A nanobody against a VRR-NUC domain protein

The target was a VRR-NUC domain-containing protein from Hyphomicrobiales, or possibly one domain of it.

Target sequence: MERTKETDIQRAICDYLALKGYFFWRQNTGGMFREGRYFSLPKYSMRGIPDIILIKGGRFIGIEVKNKTGKLSPHQADFARECVKNGGDYIVAKSIDDVQAAGL

Starting nanobody: QVQLQESGGGLVQAGGSLRLSCAASGSISSDDIMGWYRQAPGKEREFVAAISPSGVTLYADSVKGRFTISRDNAKNTVYLQMNSLKPEDTAVYYCAVKKYYGRTFDYWGQGTQVTVSS

The site comprised the target's helical residues R11, A12, D15, Y16, A18, L19, K20 and I96, loop residues G21 to F23, and strand residue F24. Numbering is sequential along each chain, not an antibody scheme. All structures and outcomes here were computed, and none was measured at the bench. Each round mutated the template, the best design so far, and was judged against it.

1. S52K/S54M, in the nanobody's CDR2, made predicted binding much weaker. Both serines had hydrogen-bonded to the target's D15, and S52 also rested against its L19. The variant could not be placed reliably. Lysine can pair with aspartate, but these longer side chains may not have fitted so close to the helix.

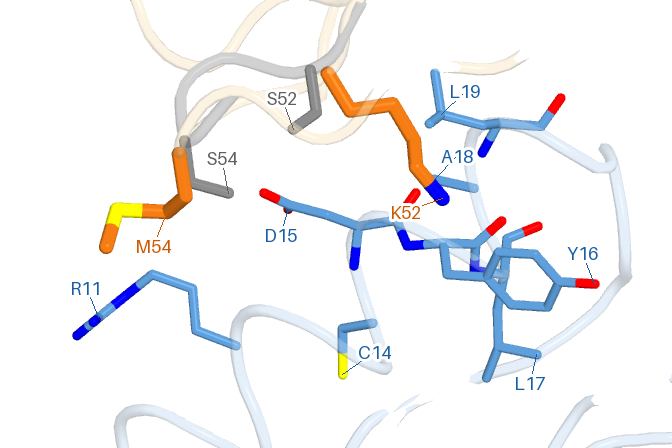
S52K/S54M overlaid on the template's pose near R11, D15 and L19, with old side chains gray, new ones orange and target residues blue. In every panel, a dashed line is a polar contact in that particular model; the text counts only contacts that most of the models share.

2. A50S/S52D was strongly disfavored by the calculation. In CDR2, A50 had only grazed the target's L19, while S52 bonded to its D15. No dependable pose emerged; one plausible cause was repulsion between the new aspartate and D15.

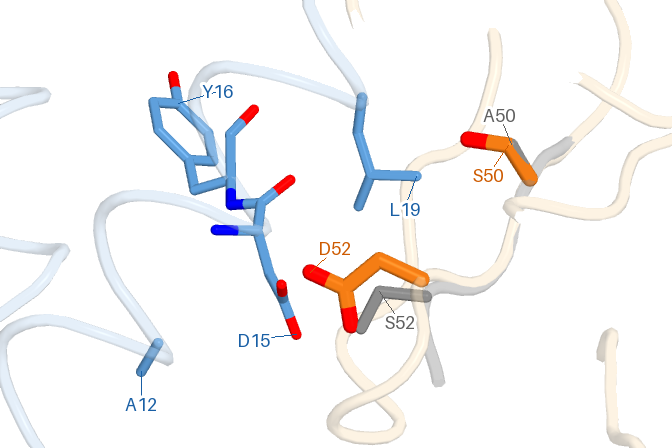
A50S/S52D superimposed on the template's pose beside target D15 and L19.

3. S52H/L58W was predicted to diminish binding. It replaced the serine bonded to the target's D15 and the CDR2 leucine lying against its L19 and K20. The binding mode became uncertain, perhaps because either ring was too bulky.

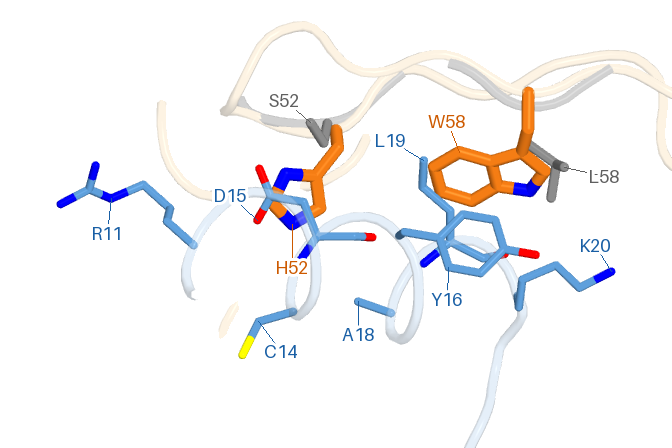
S52H/L58W laid over the template's pose near target D15, L19 and K20.

4. S30G/S54Y left predicted affinity about the same, and the template stayed. Position 30, in CDR1, made no lasting contact either way. Y54 gave up the serine's hydrogen bond to the target's D15 and leaned on its R11 instead. Aromatic rings pack well against arginine, so the exchange may have been roughly even.

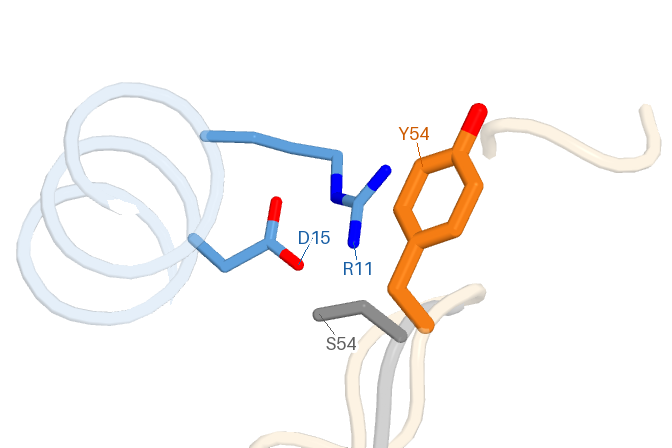
S54Y with target R11 and D15.

5. With I51K/L58F/R103T, predicted affinity was far lower. I51 had barely reached the target's L19, L58 had covered L19 and K20, and R103 in CDR3 had met F23. The variant had no trustworthy pose. Position 51 usually points into a nanobody's core, where lysine would be costly, but the three effects could not be separated.

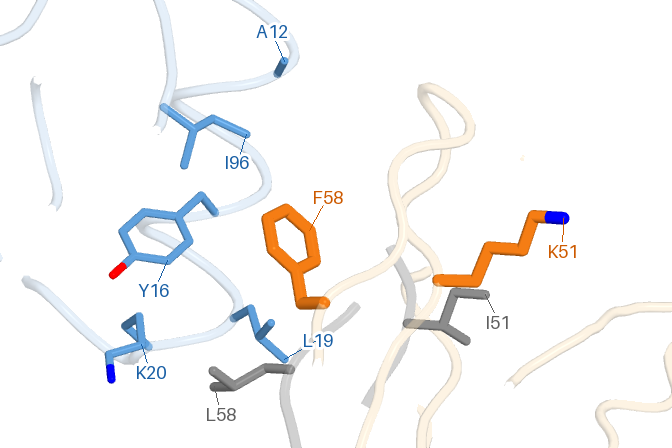
I51K and L58F near target Y16, L19 and K20.

6. I33P/S54N made little difference to predicted binding and was not kept. N54 preserved the hydrogen bond to the target's D15 and added contact with R11, while P33 in CDR1 kept L19 but lost A18. The nanobody's K98 swapped its hydrogen bond to A18 for packing, V56 lost L19, and R103 lost F23. Gains and losses apparently balanced.

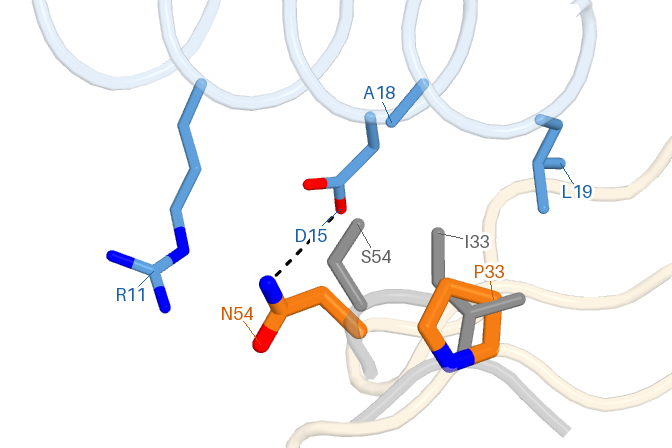
I33P/S54N with target R11, D15, A18 and L19.

7. The calculation heavily disfavored P53R/T57V/L58F, all in CDR2. P53 and T57 had only brushed the target's D15 and L19, respectively, and the new contacts could not be established. This was the third setback involving an aromatic at 58, hinting that leucine better suited L19 and K20, though other mutations were always present.

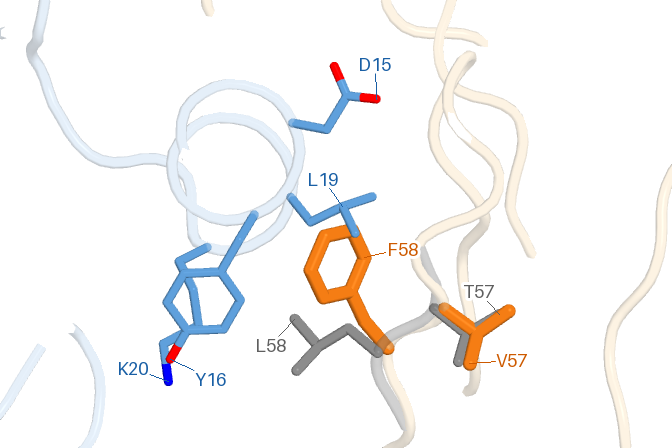
T57V and L58F overlaid on the template's pose near target L19 and K20.

8. Predicted binding was weaker for I33V/P53A. I33 had sat against the target's A18 and L19, and P53 at the edge of D15. The variant's placement was unreliable. Valine may have offered too little nonpolar surface, or losing proline may have loosened CDR2.

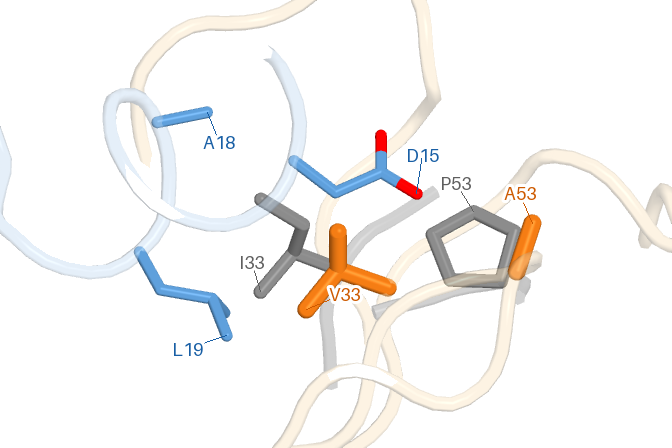
I33V/P53A beside target D15, A18 and L19.

9. I51P/S52R/S54I was predicted to diminish binding sharply. Both serine hydroxyls that bonded to the target's D15 were removed, and no credible pose remained. Crowding at 52 was again a possibility, as was distortion of the strand entering CDR2 by proline.

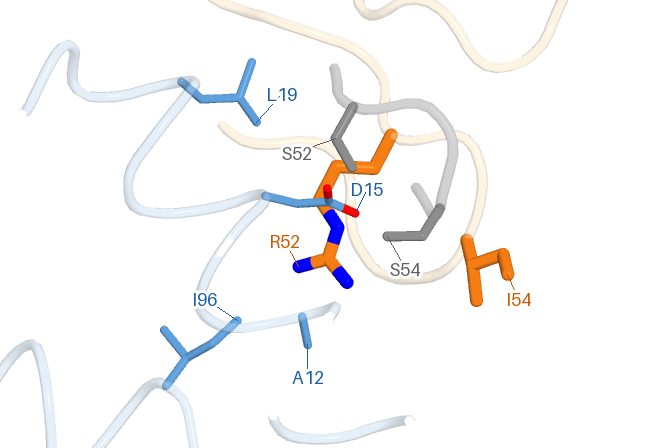
S52R and S54I near target D15 and L19.

10. A50G/S54Y gave stronger predicted binding and became the template. G50, like alanine, only skimmed the target's L19, and Y54 again traded the D15 hydrogen bond for contact with R11. The nanobody's R103 gained a hydrogen bond to the F24 backbone, while I33 lost its packing against A18. Since S54Y had been neutral alongside S30G, glycine at 50 may have helped, perhaps by letting the nanobody settle differently.

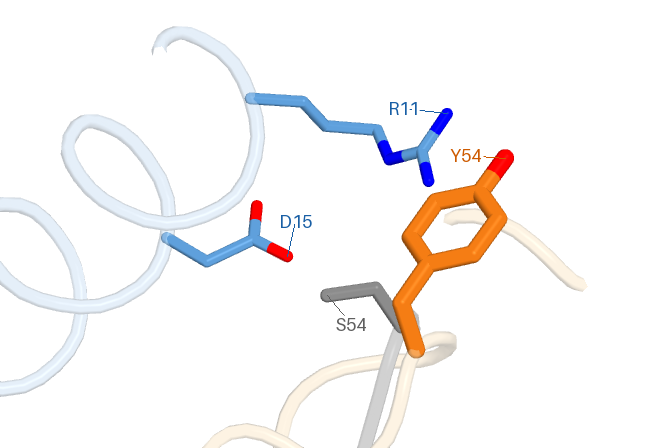
S54Y next to target R11 and D15.

11. Y54F/V56Y lowered predicted affinity greatly. Y54 had lain against the target's R11, and V56 had nestled among A12, D15, Y16, L19 and I96. The variant found no convincing position. Tyrosine probably overfilled the valine's largely nonpolar niche, although losing the hydroxyl at 54 could also have mattered.

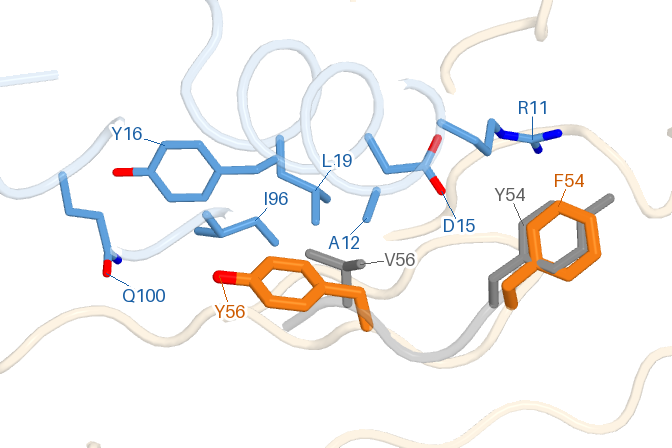
Y54F/V56Y among target R11, A12, D15, Y16, L19 and I96.

12. I33Y/G50A/S52I was strongly disfavored by the calculation. The nanobody's I33 and G50 had made only glancing contacts, but S52 still bonded to the target's D15. All three side chains grew, and the pose became undefined, consistent with limited room against the helix.

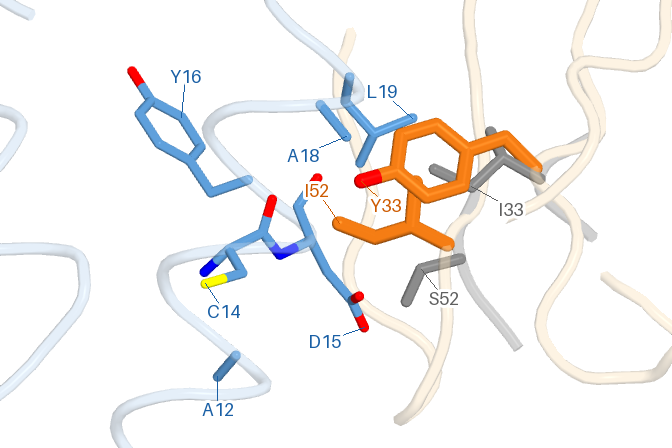
I33Y and S52I superimposed on the template's pose near target D15, A18 and L19.

13. S30G/S52G/T57I was predicted to boost binding and was carried forward. G30 stayed clear of the target, and I57, like threonine, hardly reached L19. G52 surrendered the serine's hydrogen bond to the target's D15, but Y54 now packed against D15 and bonded to it through its backbone, and I33 regained A18. Removing the side chain at 52 may have let CDR2 close around the aspartate, though that mutation was not tested alone.

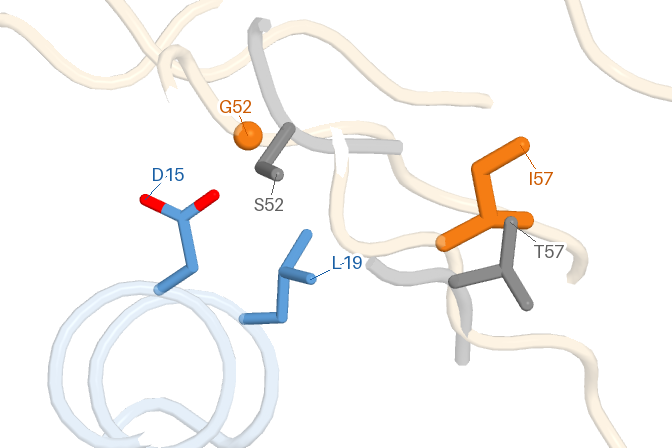
S52G and T57I with target D15 and L19.

14. Predicted affinity was higher with Y101S/F105Y, which became the new template. Neither CDR3 position contacted the target consistently, before or after. The nanobody even lost K98's hydrogen bond to the A18 backbone and R103's contact with F23, so the contacts did not explain the gain.

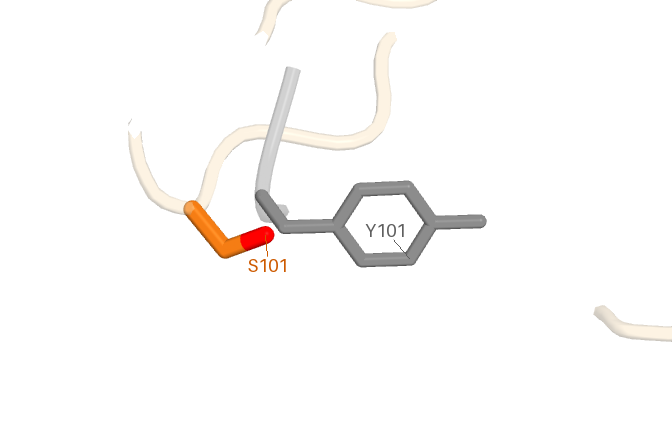
Y101S, with no target residue close enough to draw.

15. Y54L/K98P/Y100F made predicted binding far weaker. L54 kept contact with the target's R11 but lost D15, and P98 only grazed A18, much as lysine had. In CDR3, Y100 had packed against the target's F24 and hydrogen-bonded to its backbone; F100, lacking the hydroxyl, did neither. The pose shifted, and G55 and V56 lost their backbone bonds to D15. New contacts from D31 to R11 and I33 to D15 apparently did not compensate.

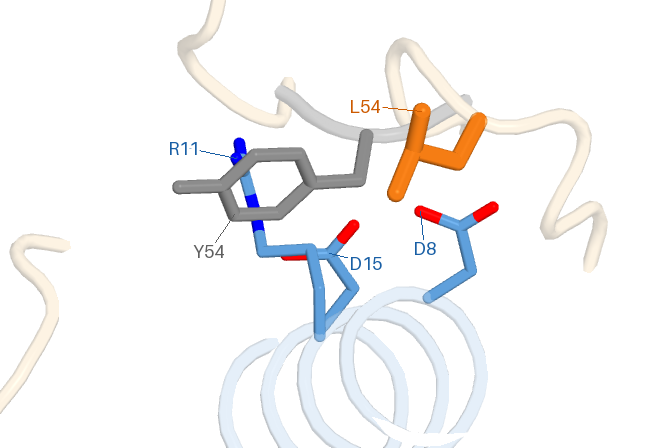
Y54L near target D8, R11 and D15.

16. G52A/G55Y/Y100E was predicted to diminish binding severely, and no reliable pose was found. G52 had lain just within reach of the target's D15 and L19, and G55 had bonded to D15 through its backbone. Side chains at these positions may have disrupted the CDR2 turn, while glutamate could not supply Y100's ring against the target's F24.

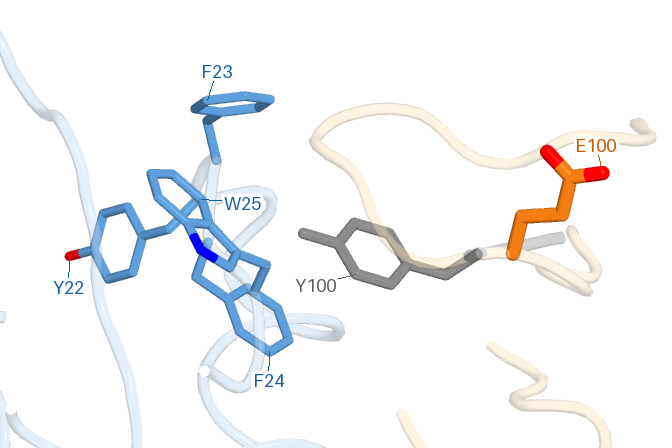
Y100E laid over the template's pose near target Y22, F23, F24 and W25.

The best design came from round 14 and carried S30G/A50G/S52G/S54Y/T57I/Y101S/F105Y. Its predicted binding was much stronger than the starting nanobody's, with moderate confidence in the modelled interface.

Best design: QVQLQESGGGLVQAGGSLRLSCAASGSISGDDIMGWYRQAPGKEREFVAGIGPYGVILYADSVKGRFTISRDNAKNTVYLQMNSLKPEDTAVYYCAVKKYSGRTYDYWGQGTQVTVSS

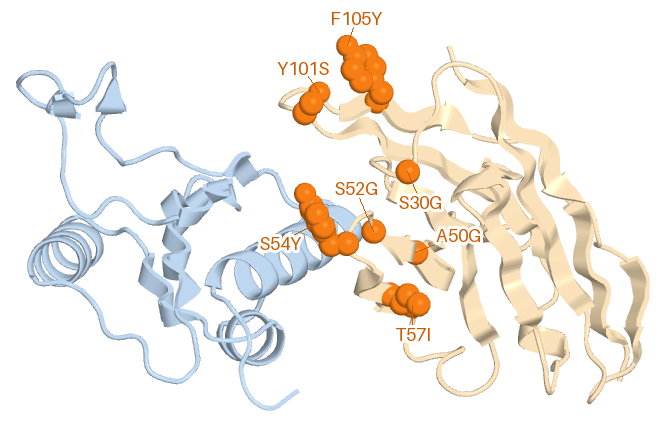
The whole final complex, with the target pale blue, the nanobody pale orange and side chains that differ from the start as orange spheres.

The predictions favored a compact CDR2 around the target's D15, with hydrogen bonds from the backbone of nanobody residues 54 to 56 and packing from P53. They favored glycine at 50, 52 and 55, and tyrosine at 54 against R11. Aliphatic side chains covered the nonpolar surface: I33 on the target's A18, V56 among A12, L19 and I96, and L58 on L19 and K20. Tyrosine at 100 provided a second anchor at the target's F24. The calculation disfavored designs with anything larger than serine at 52, aromatics at 55, 56 or 58, or a replacement for Y100. Because mutations always came in groups, these preferences remained inferences.